# Swapping side chains on a minibinder for an OB-fold protein

The target is an OB-fold nucleic acid binding domain-containing protein from Alphaproteobacteria.

Target sequence: MVTTPPTNAHEYTVSQLSRAVKSTVEDEFGHVRVRGEVGRLSRPASGHLYFDLKDDKSVLAAVAWKGVAARWRFQPEQGLEVIATGRLTTFAGQSRYQIIVEQVEPAGAGALMALLEERRRKLAAEGLFEAAHKQKLPFLPRVICFPCKKIIA

Starting minibinder: NNEGENLVTILMFLDSLSPREREIMMGMFSEEAREKIRELLRLLASGDLSEEEQDRIFDLVSEIVNLLEIPFDEAMELMRQRLREAAAQ

All structures and binding effects described here are computed predictions rather than measurements.

## Helices 1 and 4 and the target's strands

Step 1 sets p.Asn6Ser/p.Phe58Leu against the starting design, and predicted binding comes out superior. In binder helix 4, Phe58 lies against the target's Trp65, Phe91, Gln98 and Ile100, while the smaller leucine keeps only Phe91. The binder's Val8 and Val61 now reach that ring too, so less bulk may let other residues settle closer. Loop position 6 grazes target Arg96 either way. Neither swap can be credited alone, and both enter the baseline, the design on which further swaps are made.

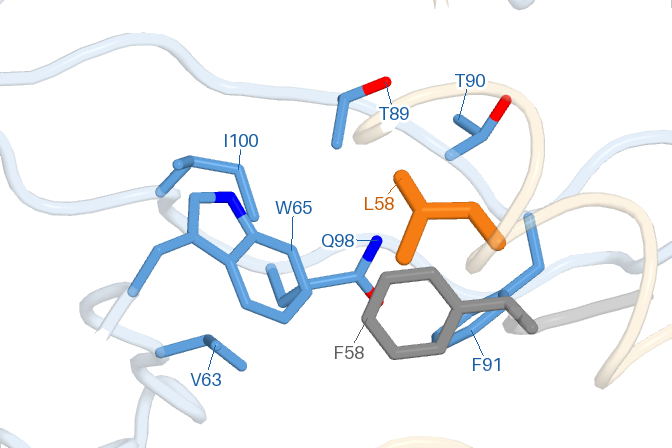
The p.Phe58Leu swap, old side chain gray and new orange, with target residues including Trp65, Phe91 and Ile100 in blue. Here and below, any dashes link polar atoms that lie close in one sampled model; the text follows the consensus of the predictions, so the two can differ.

In step 2, the modelled grip of p.Gly4Ala/p.Leu11Arg is far looser. Leu11, in binder helix 1, rests on target Tyr50 and Trp65. Arginine leaves Trp65 for Phe91 and hydrogen-bonds to target Gln98, while binder Ala4 gains a backbone hydrogen bond to target Arg96. The new bonds may not repay the cost of putting a charge among aromatic rings. The baseline stays.

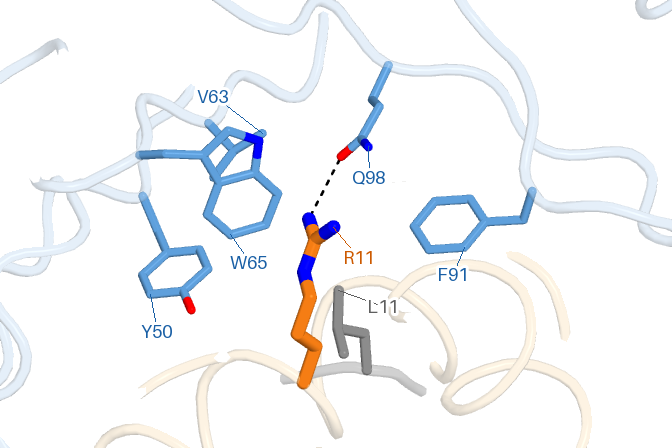
Binder p.Leu11Arg among target Tyr50, Trp65, Phe91 and Gln98.

Step 3 is p.Val8Arg/p.Asp48Thr, and its predicted consequence is greatly weakened binding. Binder Val8 nestles against target Ala61, Val63, Phe91 and Gln98. Arginine reaches target Asp52 for a salt bridge, but the binder shifts, suggesting a poor fit for the long side chain. Threonine also gives up binder Asp48's salt bridge to target Arg71. Both swaps are dropped.

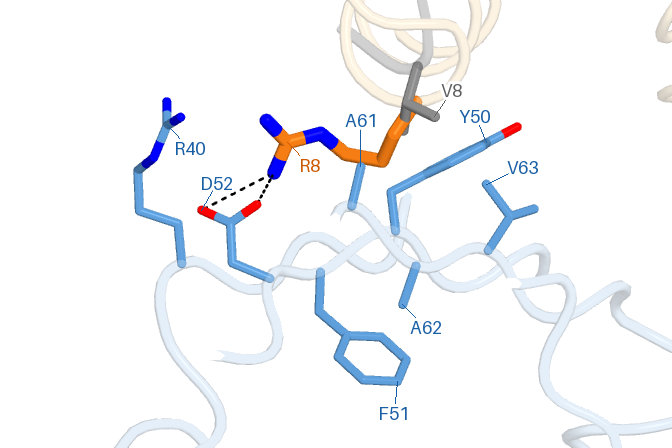
Binder p.Val8Arg with target Tyr50, Asp52, Ala61 and Val63.

With p.Glu5Trp/p.Asp48Trp in place for step 4, the binder is predicted to underperform the baseline. Two of its loop residues lose polar links: Glu5's backbone hydrogen bond to target Arg96, and Asp48's salt bridge to target Arg71. Neither tryptophan finds firm packing in return, and neither is kept.

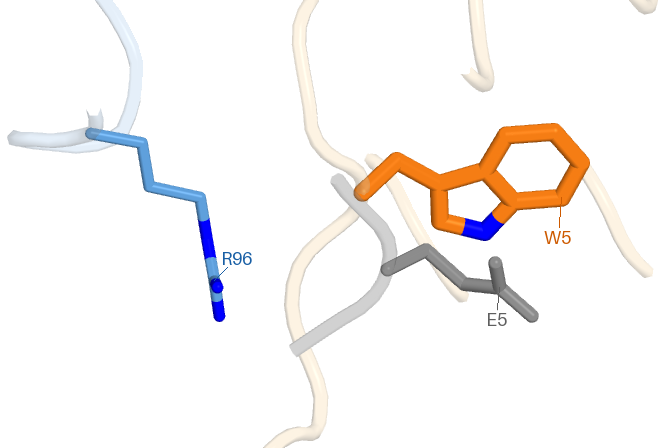
Binder p.Glu5Trp beside target Arg96.

Step 5 compares p.Leu11Val/p.Ser62Leu with the baseline, and computed binding is far inferior. Valine still touches target Tyr50 and Trp65, though perhaps less snugly. In helix 4, binder Ser62 trades a hydrogen bond to the backbone of target Ala92 for leucine packing against target Gln94. Either change could be responsible, and both are discarded.

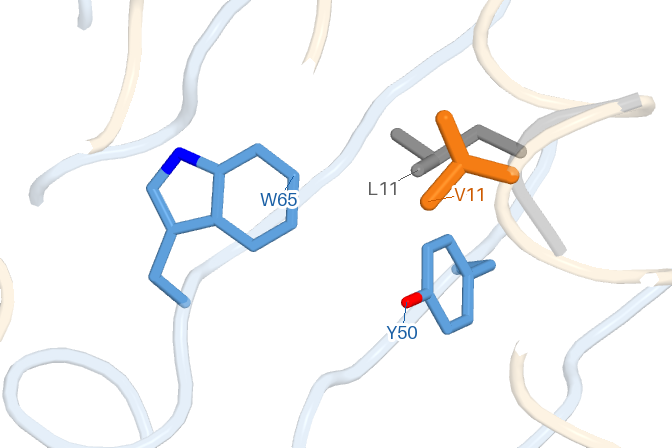
Binder p.Leu11Val with target Tyr50 and Trp65.

In step 6, p.Leu11Asp/p.Gln54Arg has a much looser predicted grip and is set aside. No reliable bound arrangement emerges, so only the old contacts offer clues. Binder Leu11 and Gln54 both touch target Trp65, and Gln54 hydrogen-bonds to it and to target Arg87. Aspartate would bring charge to an aromatic patch, and arginine might repel Arg87.

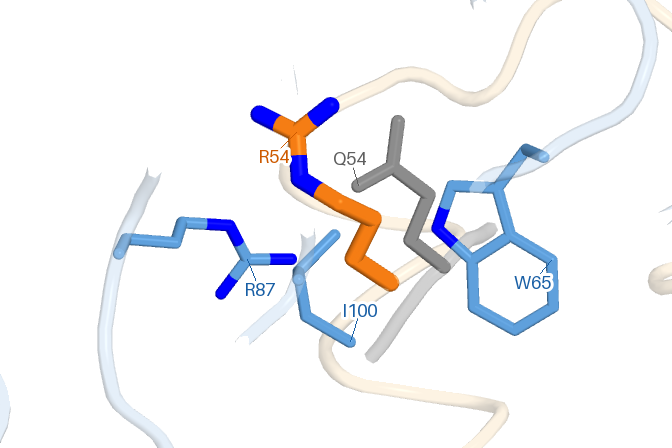
Binder p.Gln54Arg, overlaid on the earlier pose, with target Trp65, Arg87 and Ile100.

## The binder's loops and the area around target Phe91

Step 7 brings p.Glu5Arg/p.Asp48Phe, with sharply weakened binding as the computed result. The binder's placement is again uncertain. Arginine would put a positive charge near target Arg96, and phenylalanine cannot replace the salt bridge to target Arg71. The baseline is unchanged.

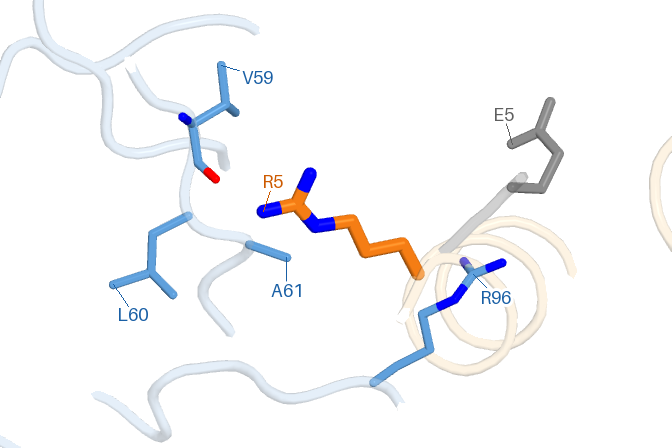
Binder p.Glu5Arg, superimposed on the earlier pose, near target Val59, Ala61 and Arg96.

Carrying p.Leu7Phe/p.Val65Tyr in step 8, the binder is expected to outbind the baseline. Position 7, in helix 1, keeps target Phe91 and exchanges Gln94 for Gln98. In helix 4, Val65 has no lasting contact, but tyrosine reaches target Gln94, leaning on it and forming a hydrogen bond. Ring-to-ring packing and longer reach are both plausible benefits, and the pair joins the baseline.

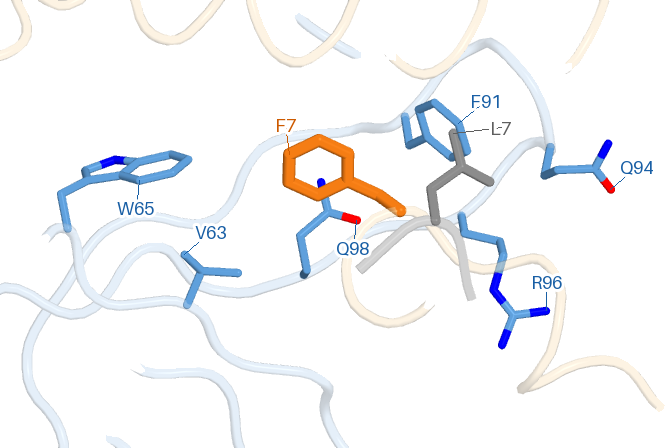
Binder p.Leu7Phe among target Phe91, Gln94, Arg96 and Gln98.

Step 9 weighs p.Asn2Glu/p.Leu49Trp against this new baseline, and modelled binding is far poorer. Beforehand, the backbone of binder Asn2 hydrogen-bonds to target Arg96, and binder Leu49 sits against target Trp65. Tryptophan might crowd that spot, but without a trustworthy pose the cause remains open. Neither loop swap is retained.

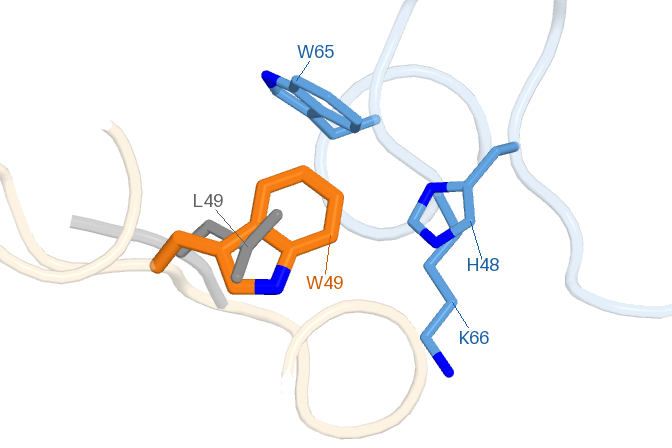
Binder p.Leu49Trp, placed on the earlier pose, with target His48, Trp65 and Lys66.

In step 10, the predicted hold of p.Phe7Thr/p.Asp15Leu is much looser, so the baseline stands. The variant cannot be placed with confidence. Leucine cannot make binder Asp15's hydrogen bonds to target Ser46 and Tyr50, and threonine offers target Phe91 less surface, so helix 1 probably loses support at both sites.

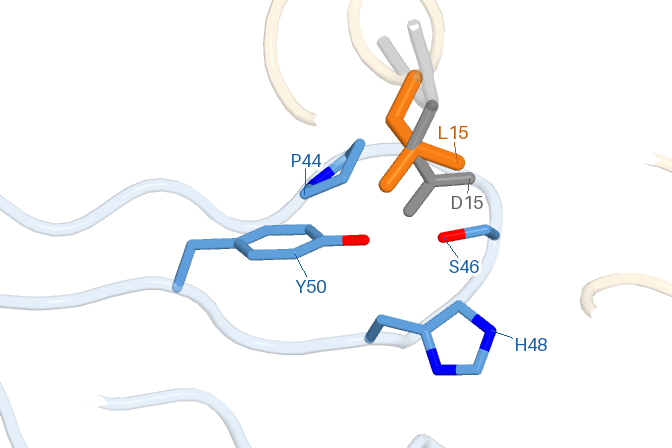
Binder p.Asp15Leu, overlaid on the earlier pose, with target Pro44, Ser46, His48 and Tyr50.

## Helix 4's charged end and the aromatic patch

Step 11 is p.Ile37Ala/p.Glu51Lys, and the predicted consequence is strengthened binding. Reversing the charge at binder position 51 moves its salt bridge from target Arg87 to target Glu26, although the lysine stays beside the positive Arg87. Position 37, in helix 3, has no stable target contact before or after, and binder Tyr65 loses its hydrogen bond. These contacts do not fully explain the gain. Both swaps carry forward.

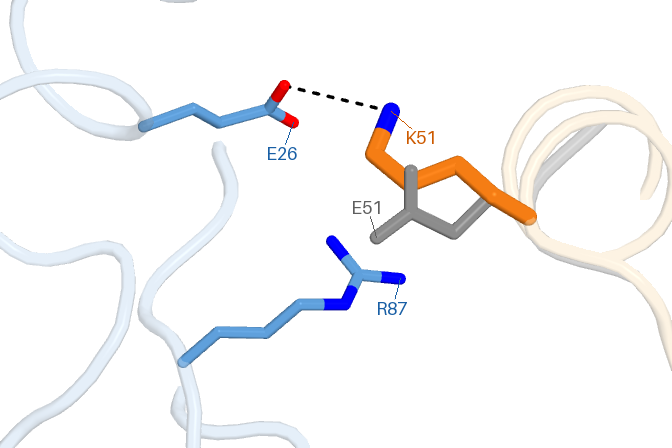
Binder p.Glu51Lys with target Glu26 and Arg87.

With p.Phe7Pro/p.Leu11Ala in step 12, the binder is computed to fall far short of the baseline. Proline only brushes target Arg96, and alanine only brushes target Tyr50. Their predecessors' packing against target Phe91 and Trp65 is gone, which probably explains the loss. Both are dropped.

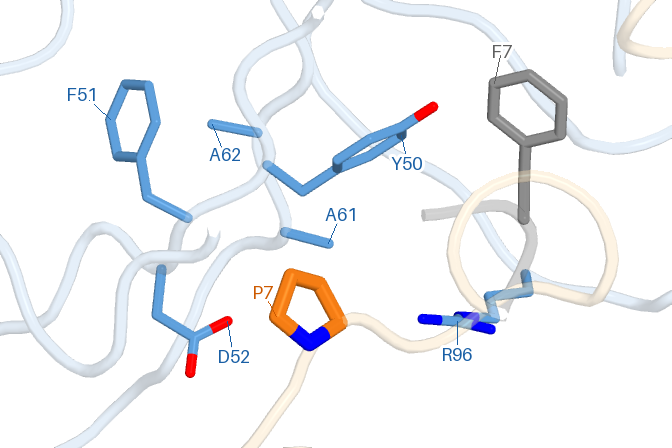
Binder p.Phe7Pro, with the old binder laid onto the new pose, near target Tyr50, Ala61 and Arg96.

Step 13 sets p.Glu52Ala/p.Ser62Ile against the baseline, and predicted binding is far inferior. Binder position 52 has no steady partner on the target, and position 62 touches target Phe91 as either residue. Farther along helix 4, however, Lys51 and Asp55 lose their salt bridges to target Glu26 and Lys22. The pair is not kept.

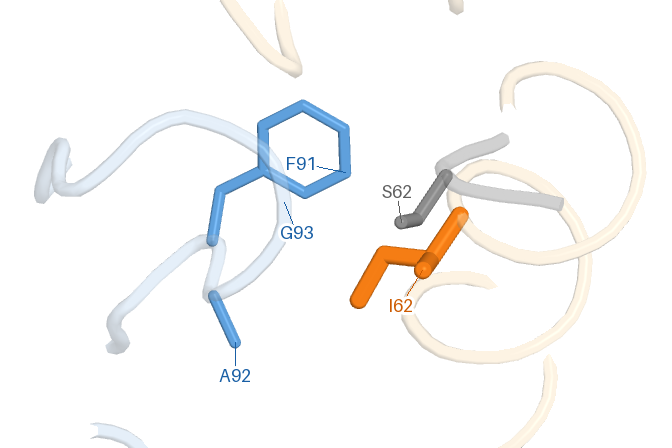
Binder p.Ser62Ile beside target Phe91, Ala92 and Gly93.

In step 14, the modelled grip of p.Asp59Glu/p.Ser62Ile is far looser, leaving the baseline in place. Binder position 59 makes no lasting target contact, yet the same salt bridges vanish. Suspicion falls on the shared isoleucine, whose branched bulk may nudge helix 4, though it is not tested alone.

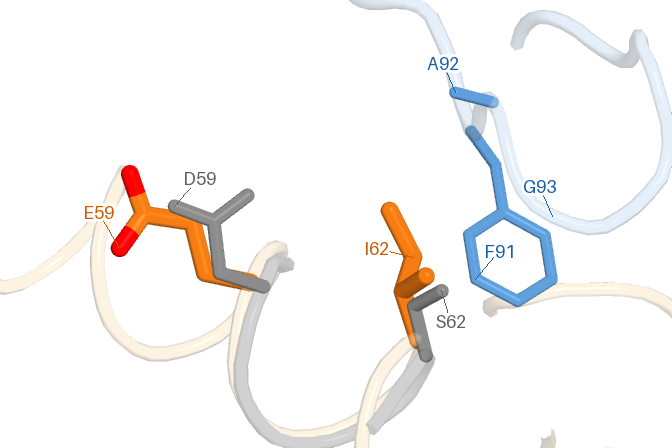
Binder p.Asp59Glu/p.Ser62Ile with target Phe91, Ala92 and Gly93.

Step 15 makes p.Leu11Ala/p.Tyr65Val, and the expected effect is weakened binding. Alanine loses target Trp65 and scarcely reaches Tyr50, while valine only skims target Gln94. Both side chains seem too short to maintain the packing, and neither is adopted.

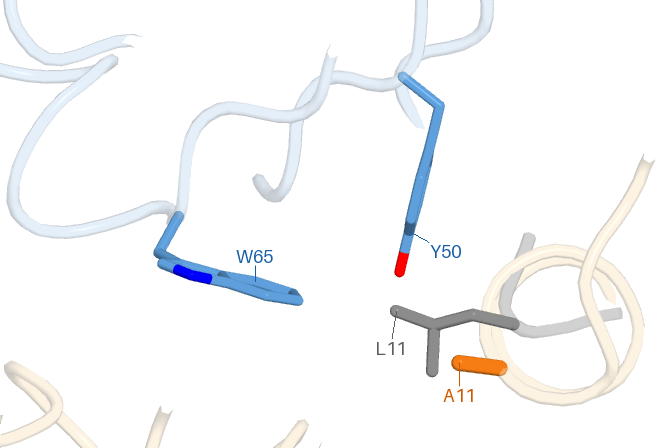
Binder p.Leu11Ala with target Tyr50 and Trp65.

With p.Phe7Pro/p.Ser62Ile in step 16, the binder is predicted to trail the baseline. Both new residues touch target Phe91 and Gln94, but binder Val8, Ile10 and Leu58 lose contact with target Tyr50, Phe91 and Thr89, respectively. The drop is milder than in the other pairings of either swap, a hint that their effects do not simply add.

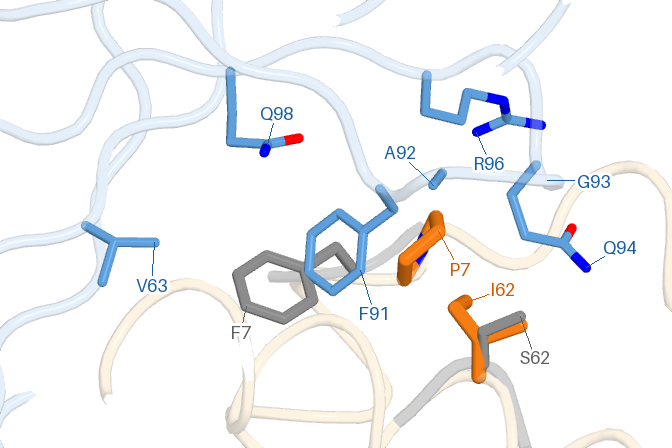
Binder p.Phe7Pro/p.Ser62Ile among target Phe91, Gln94, Arg96 and Gln98.

## The whole interface

The best design is the baseline from step 11, carrying p.Asn6Ser/p.Leu7Phe/p.Ile37Ala/p.Glu51Lys/p.Phe58Leu/p.Val65Tyr. Its predicted binding is far better than the starting design's, and its interface is modelled with confidence.

Final sequence: NNEGESFVTILMFLDSLSPREREIMMGMFSEEAREKARELLRLLASGDLSKEEQDRILDLVSEIYNLLEIPFDEAMELMRQRLREAAAQ

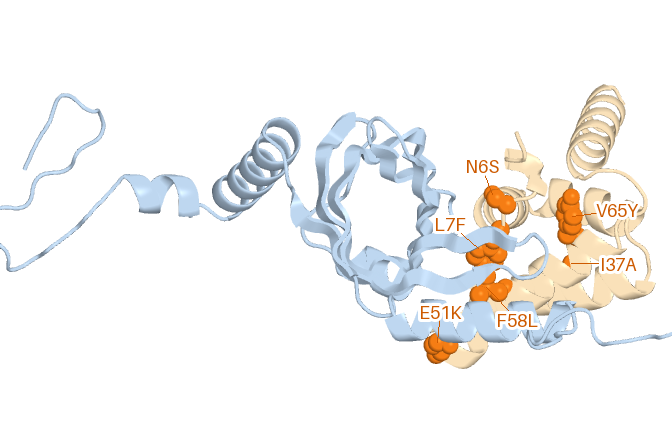
The final complex, target pale blue and binder pale orange, with side chains that differ from the start as orange spheres.

The predictions favor a binder that covers the target's Tyr50, Trp65 and Phe91 with well-fitted hydrophobic side chains. On the binder, that means Phe7, a compact Val8 and a full-length Leu11 in helix 1, supported by Leu49, Ile57, Leu58 and Val61. Around them, they favor polar partners: binder Asp15 for target Ser46 and Tyr50, Gln54 for target Trp65 and Arg87, and Lys51 and Asp55 for target Glu26 and Lys22. A small Ser62 and a long Tyr65 complete the binder's helix 4.

Because the swaps come in pairs, each preference is an inference. With that caution, the predictions argue against charge at binder positions 8 and 11, shortening Leu11, proline or threonine at 7, bulky hydrophobic residues at 62, and giving up the acidic Asp48.